Ranked nanobody variants against a Bacteroidota tRNA synthetase domain-containing protein

The target was the methionyl/leucyl tRNA synthetase domain-containing protein from Bacteroidota.

Target sequence, possibly a single domain: MEKKEISLFVKCPLCGKSLMDDEFLLGNKPSVRVNIQTVEDRGVLHLCSIYGCTLKHIGIPVAEGEVVDMFCPHCNKELGISDKCPECEAPMVSFVIRAGGVVRICSRNGCASHHIVFKDVADEMSKFYYEYGF

Starting nanobody, numbered sequentially rather than by an antibody scheme: QVQLVESGGGVVQPGRSLRLSCAASGFISDFRSIGWYRQAPGKQRELVARIYIRSGIINYADSVKGRFTISRDNSKNTMYLQMNSLKPEDTAVYYCAAISRGETWPNIYHWGQGTQVTVSS

Backbone model:
């Protein structure tokens, strides 16, 4: 029995442009590309677009447990939000899902905490289910 | 032009306390984050504690959790590091560092000159 994978198409919550990178694949799907910054370095982070997939490529040195500041590569604005990670209390980062809803991920390297939030449950869940064939 | 001036360093016995201050020339409310870093001889500079200004989220290094407390006083435009139960391993130059709250990447880091903390008997 084949398990259905959910590959998210995400956009910047501030400028609305796609964060998908078709030229850098993770899990055989387009990755999510963001600009990142640490105290000593700046570069690019690619994240797996498959929900629950923890694959990533970090273009600069980042220690285990280090909080990474993430920015939209188009408008260069910060993607971090005021919400704390429920597992480790680091800042969360937010992406808009094209199908509907918002995905939030933890900004700490090594933490896999993530979740989806729907603003209008009936409407956004219908669009999400339509896109993914539920 | 942001200037950060640390004070409060010194020589103390193990188990004692110190309070570091960081005075900023610009408004602390204008920073994205502000915090403390330290560098011991022969080691790389490491995060001690950092406040993200808008969210109020605080990150501590694991080695100082439960012993150190970062805080700020906006009326004095000053950040503090309360260091309790000091250990010889806490001996280092302590730096105040801030990231300006810019609208766009990359943010610019600003560093103070550092203040020496020595924990010895």
């Amino acid at each position: 029995m084949e398990k259905k994978e959910i590959s998210l198409f995400v956009k910047c919550p501030l400028c609305g442009k796609s964060l998908m990178d078709d030229e850098f694949l993770l899990g055989n799907k387009p990755s999510v590309r963001v600009n990142i910054q640490t105290v000593e370095d700046r570069g690019v982070l690619h994240l797996c677009s498959i929900y629950g997939c923890t694959l990533k490529h970090i273009g600069i040195p980042v220690a285990e447990g280090e909080v990474v500041d993430m920015f939209c590569p188009h408008c260069n604005k910060e993607l971090g939000i005021s919400d704390k990670c429920p597992e480790c209390e680091a800042p969360m980062v937010s992406f808009v899902i094209r199908a509907g809803g918002v995905v939030r991920i933890c900004s700490r390297n090594g933490c896999a905490s993530h979740h989806i939030v729907f603003k209008d449950v009936a409407d956004e869940m219908s669009k999400f289910y339509y896109e993914y064939g539920f | 032009q942001v200037q950060l001036v640390e004070s409060g360093g010194g020589v103390v016995q193990p188990g004692r306390s110190l309070r570091l201050s960081c005075a900023a020339s610009g408004f602390i409310s204008d920073f994205r984050s502000i915090g403390w870093y330290r560098q011991a001889p022969g080691k790389q500079r490491e995060l001690v504690a950092r406040i993200y200004i808008r969210s109020g989220i605080i990150n501590y290094a694991d080695s100082v959790k439960g012993r150190f407390t970062i805080s700020r006083d906006n009326s004095k435009n000053t950040m503090y590091l309360q260091m309790n139960s000091l250990k010889p391993e806490d001996t280092a130059v302590y730096y105040c560092a801030a990231i300006s709250r810019g609208e766009t990447w990359p943010n610019i880091y600003h560093w103070g000159q550092g203040t020496q903390v020595t924990v010895s008997s």

All structures and effects on binding were computed, and none has been tested experimentally.

Trial 1 made the binder substitution I57→W in CDR2, which was flagged as a possible loss of predicted affinity. Neither the start nor the variant could be placed reliably on the target, so no contact explained why the bulkier side chain did worse. The start remained the best design so far.

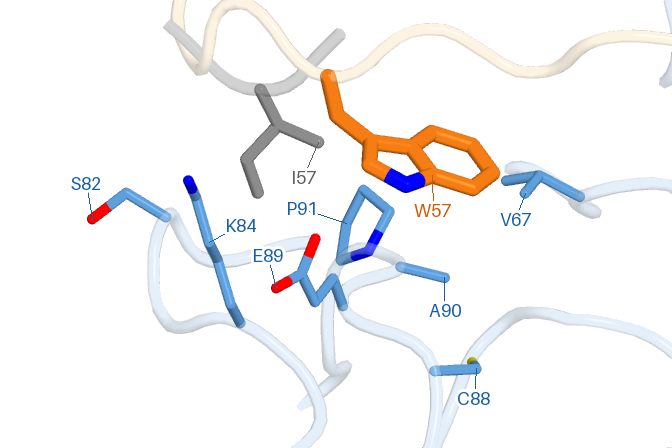
I57→W, with the old side chain in gray, the new one in orange and target residues including K84, E89 and P91 in blue. Only one of the repeated predictions is pictured each time, with dashes for its possible hydrogen bonds; a bond that most other predictions lack is treated as absent in the text.

In trial 2, the sequence containing Y52→A in CDR2 was predicted to bind more loosely. Alanine removed an aromatic ring and its hydroxyl, possibly giving up useful surface, but both poses were too uncertain to show this. Y52 stayed.

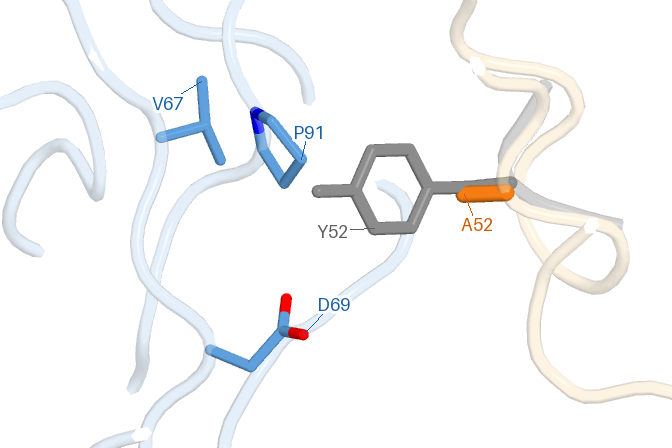
Y52→A, shown with target V67, D69 and P91.

Trial 3, T104→L + Y109→M in CDR3, had essentially no effect on predicted binding. Both substitutions replaced a hydroxyl-bearing side chain with a nonpolar one. The pose remained unsettled, leaving no contacts to compare, and neither was kept.

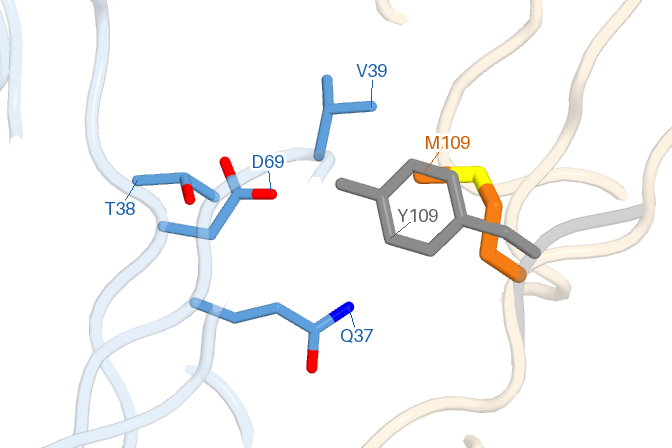
Y109→M, shown with target Q37, T38, V39 and D69.

Trial 4 put N107→P in CDR3, and the prediction pointed to a loss of affinity. Proline restricts the backbone and removes its amide hydrogen, either of which may have hindered the loop. With no dependable pose before or after, the cause stayed open, and the substitution was dropped.

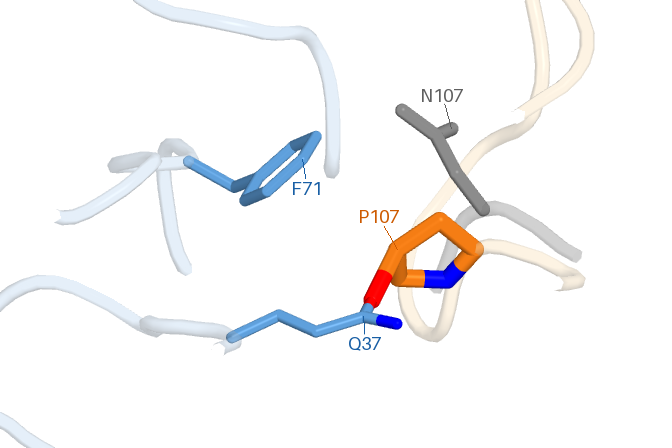
N107→P, shown with target Q37 and F71.

In trial 5, the sequence containing N59→F in CDR2 was predicted to bind more tightly. The previously uncertain complex now had a defined pose, with binder F59 resting against target V67, E89 and A90. A phenyl ring probably covered the valine, the alanine and the carbon portion of the glutamate better than a small polar amide could. This variant became the best design so far.

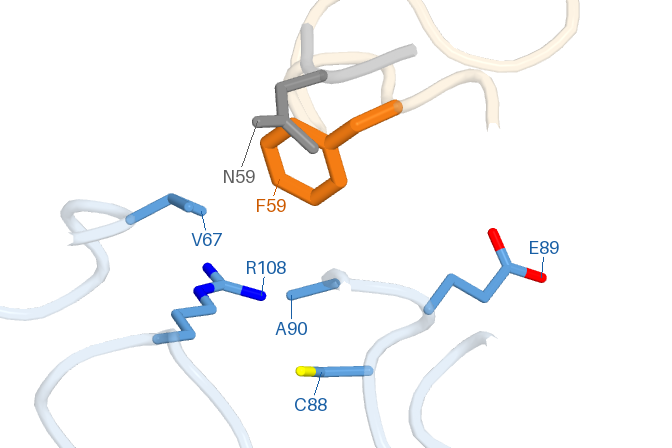
N59→F, shown with target V67, E89, A90 and R108.

Trial 6, I57→E, was strongly unfavorable for predicted binding. Binder I57 had lain against target D83 and K84, whereas the glutamate variant had no reliable pose. Any attraction to K84 may have been outweighed by repulsion from D83 and the loss of nonpolar contact. I57 was retained.

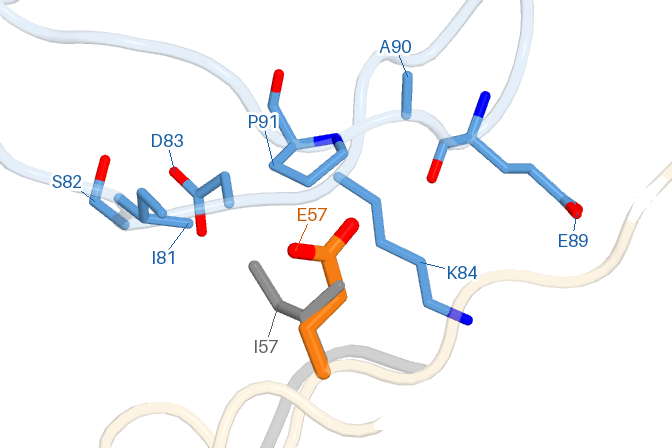
I57→E, with the variant laid onto the earlier design's pose and shown with target D83, K84 and P91.

Trial 7 made R32→L in CDR1, which registered as roughly neutral for predicted affinity. Binder R32 had leaned on target E78 and formed a salt bridge with it, while leucine only grazed target F71 and E78. Elsewhere, binder S55 gained contact with target I81, and binder R101 met target K77 and hydrogen-bonded to the backbone of target N76. In exchange, binder T104 lost its packing against N76, and binder W105 lost hydrogen bonds to the target backbone at I36 and N76. Either these changes balanced or the salt bridge was worth little. The substitution was not kept.

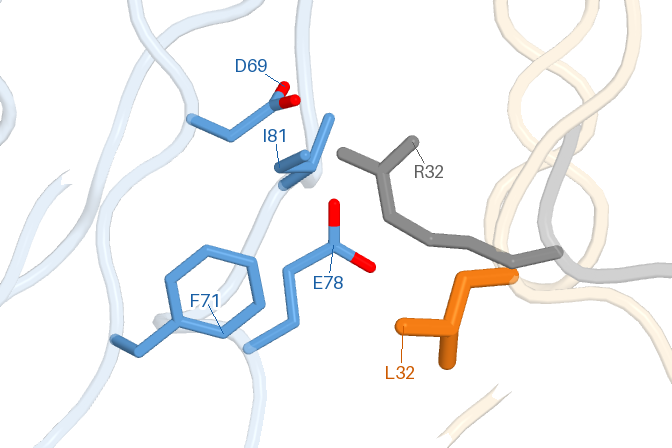
R32→L, shown with target D69, F71, E78 and I81.

In trial 8, the sequence containing Y52→D was predicted to bind far more loosely. Binder Y52 had covered target I81 and P91, and with aspartate the nanobody could no longer be placed with confidence. A short, charged side chain was probably a poor partner for these nonpolar residues. Together with the alanine result, this suggested that the ring mattered, and Y52 stayed.

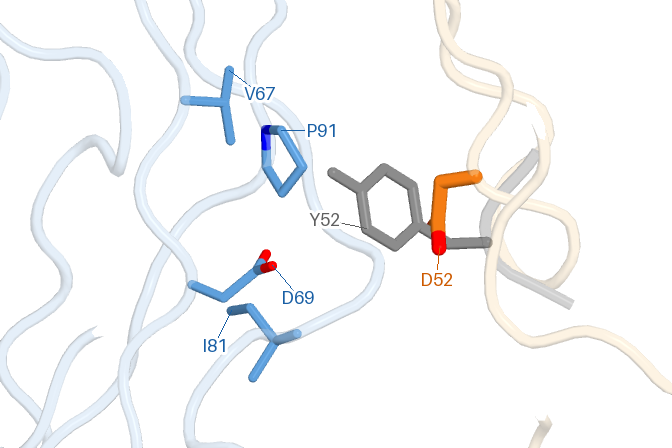
Y52→D, shown with target V67, D69, I81 and P91.

Trial 9, P106→G in CDR3, was strongly favorable for predicted binding. Proline had pressed against target R42, while glycine only brushed target Q37, R42 and F71, so the benefit appeared to come through its neighbors. The backbones of binder W105 and N107 gained hydrogen bonds to target R42, and W105 now packed against target I36 instead of hydrogen-bonding to its backbone. Binder R32 lost its packing against target E78, as did binder T104 against target N76. Glycine's flexibility and lack of a side chain may have let the loop turn its backbone toward R42. G106 was carried forward with F59.

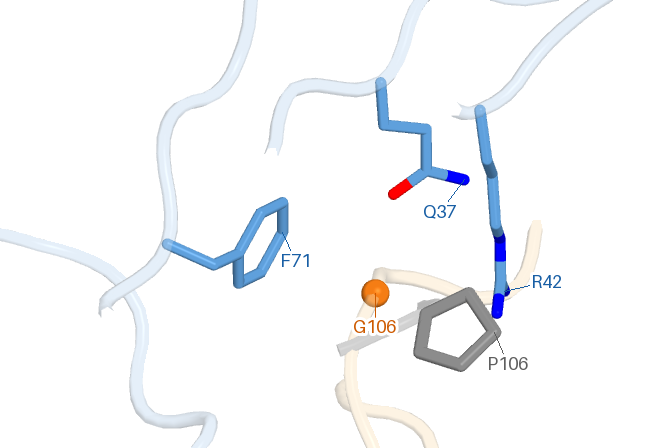
P106→G, shown with target Q37, R42 and F71.

Trial 10 combined R32→N + N107→L and was flagged as a possible gain in predicted affinity. Binder position 32 traded salt bridges with target D69 and E78 for a hydrogen bond to E78. Binder position 107 gave up hydrogen bonds to those same acids but kept its backbone hydrogen bonds to target Q37 and R42, and the leucine lay against target D69 as well as F71, which asparagine had already contacted. Leucine plausibly suited the aromatic F71 better, although neither substitution was tried alone and neither could take the credit. Both entered the best design so far.

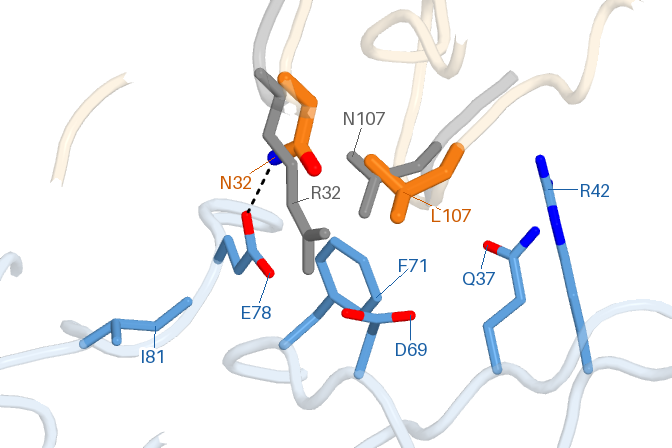
R32→N + N107→L, shown with target Q37, R42, D69, F71 and E78.

In trial 11, the sequence containing W105→F + L107→Q was predicted to bind much more loosely. Binder F105 reached the same target residues as tryptophan had, namely N35, I36, R42, F71 and N76, but its backbone bonded to the backbone of N76 instead of to R42. Binder Q107 kept the backbone hydrogen bond to target Q37 while losing the one to R42, along with leucine's packing against target D69 and F71. Binder T104 settled against target N76 and the backbone of binder G106 bonded to Q37, while binder F59 lost contact with target R108. The loop seemed to have shifted into a poorer arrangement, for which either substitution could have been responsible. Both were dropped.

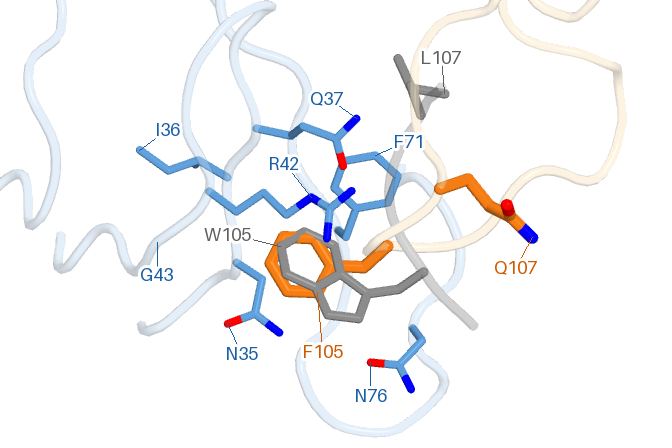
W105→F + L107→Q, shown with target N35, I36, Q37, R42, F71 and N76.

Trial 12, N32→D + F59→I, was very unfavorable for modeled binding. Binder N32 had hydrogen-bonded to target E78, whereas aspartate put a negative charge beside that acid. Binder F59 had spanned target V67, E89, A90 and R108, but isoleucine reached only V67, and the salt bridge between binder D62 and target R108 also disappeared. Charge repulsion and reduced coverage were both plausible causes that this trial could not separate. Neither substitution was kept.

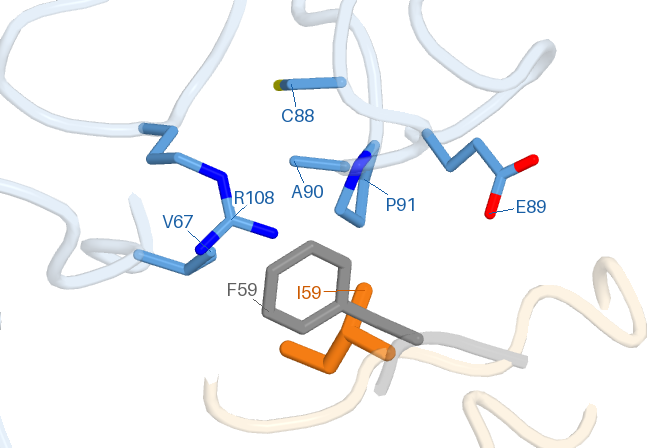
F59→I, shown with target V67, E89, A90 and R108.

Trial 13 made T104→L alone, and the prediction indicated little or no change in affinity. Threonine and leucine each made only glancing contact with target N76, so the added nonpolar surface apparently had little to bury itself against. This agreed with the neutral pair in trial 3, and T104 stayed.

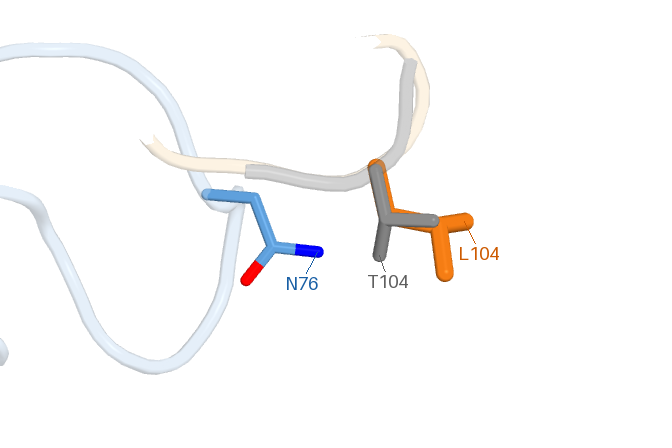
T104→L, shown with target N76.

In trial 14, the sequence containing N32→F + I57→P was expected to bind far more weakly. Phenylalanine lay against target E78 but could not replace asparagine's hydrogen bond to it. Binder I57 had contacted target D83, K84 and P91, while proline met S82 and K84. Binder R101 gained packing and a salt bridge with target E78, which did not make up the difference. The lost hydrogen bond, the altered packing or a proline constraint on CDR2 could each have contributed, and the pair was set aside.

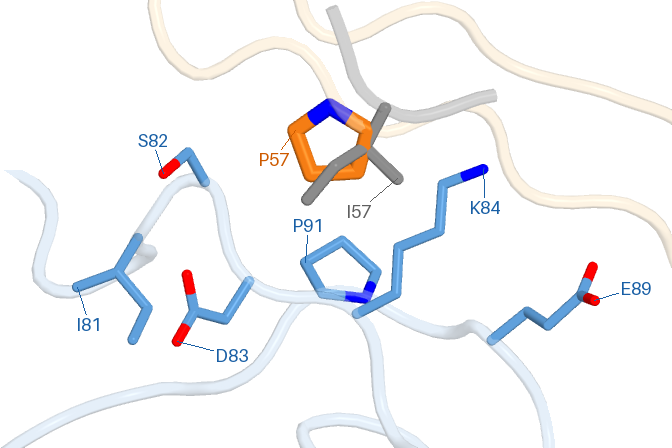
I57→P, shown with target S82, D83, K84 and P91.

Trial 15, R50→Y + G106→P, was computed to be strongly unfavorable. Binder R50 in CDR2 had formed a salt bridge with target D69, whereas tyrosine found no lasting contact. Restoring proline brought back its packing against target R42, the contact of binder T104 with target N76, and hydrogen bonds from binder W105 to the target backbone at I36 and N76. However, W105 stopped packing against I36, and binder W105 and L107 both lost their backbone hydrogen bonds to R42. This near reversal of trial 9 implicated proline and left the separate cost of losing R50 unknown. Both substitutions were dropped.

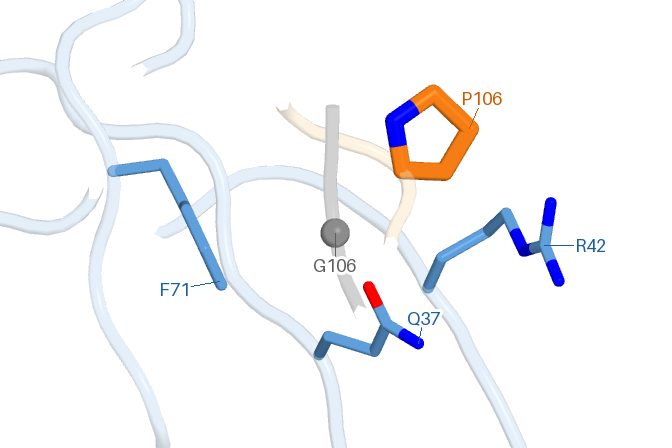
G106→P, shown with target Q37, R42 and F71.

Trial 16 combined R50→N + I57→M and was flagged for a large loss of predicted affinity. Binder R50 had paired with target D69, and binder I57 had rested on target D83, K84 and P91, but the variant gave no trustworthy pose to compare. Asparagine lacks arginine's charge and reach, and methionine lacks isoleucine's compact branching, so either might have unsettled CDR2. The best design so far was unchanged.

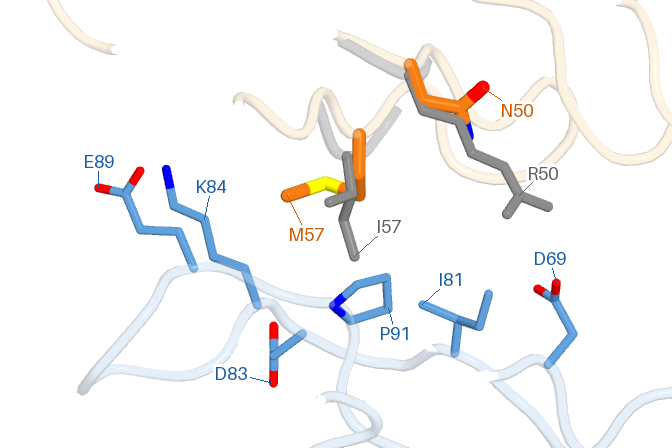
R50→N + I57→M, with the variant laid onto the earlier design's pose and shown with target D69, D83, K84 and P91.

In trial 17, the sequence containing I57→D + T104→F was predicted to bind far more loosely. Aspartate gave up isoleucine's contacts with target D83, K84 and P91 and merely skimmed target S82, while binder F59 lost contact with target R108. Binder F104, like threonine, scarcely reached target N76. The contacts and the earlier glutamate result made I57→D the likelier cause, although it was not isolated. Neither substitution was kept.

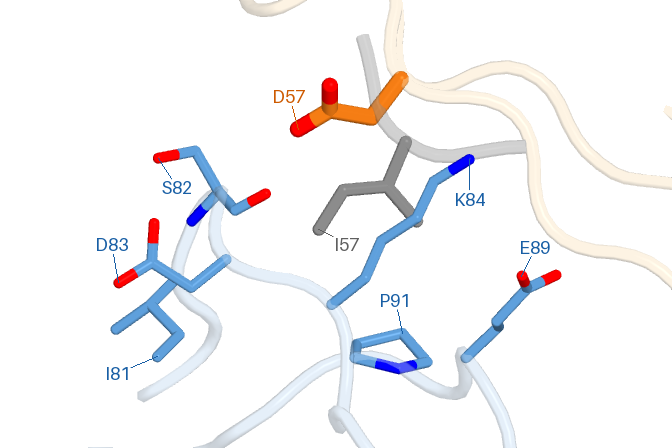
I57→D, shown with target S82, D83, K84 and P91.

The best design overall carried R32→N + N59→F + P106→G + N107→L. It ranked far above the start and had a confidently predicted interface.

Final sequence: QVQLVESGGGVVQPGRSLRLSCAASGFISDFNSIGWYRQAPGKQRELVARIYIRSGIIFYADSVKGRFTISRDNSKNTMYLQMNSLKPEDTAVYYCAAISRGETWGLIYHWGQGTQVTVSS

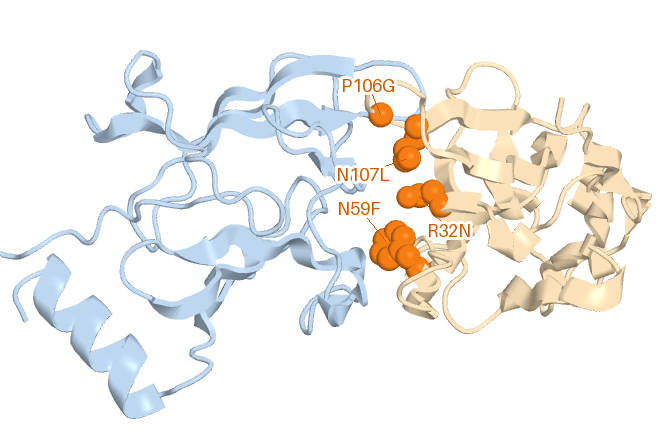
The whole final complex, with the target in pale blue, the binder in pale orange and the side chains that differ from the start as orange spheres.

In CDR2, the predictions favored aromatic side chains at binder positions 52 and 59, with Y52 over target I81 and P91, and F59 across target V67, E89, A90 and R108. At binder position 57 they favored isoleucine, set against target D83, K84 and P91. Every variant that replaced it did worse, although only tryptophan and glutamate were tried alone.

In CDR3, the predictions favored glycine at position 106 between large hydrophobic residues, an arrangement in which the loop backbone hydrogen-bonded to target Q37 and R42. Binder W105 covered target N35, I36, R42, F71 and N76, and binder L107 covered target D69 and F71. Binder position 104 appeared peripheral and gained nothing from leucine.

The favored design also met target E78 with the neutral hydrogen-bond donor N32, and target D69 with the positively charged R50. As with W105 and L107, the support for these binder residues came from paired substitutions. The binder framework added Y37 and W111, which joined Y109 of CDR3 around target V39, as well as salt bridges from binder D62 to target R108 and from binder K65 to target E89. Those framework positions were never varied.

The predictions argued against alanine or aspartate at binder position 52, an acid or tryptophan at 57, and proline at 106 or 107. Less directly, they disfavored an acid facing target E78, a smaller side chain at binder position 59, loss of the positive charge at binder position 50, and CDR3 changes that broke the backbone hydrogen bonds to target R42.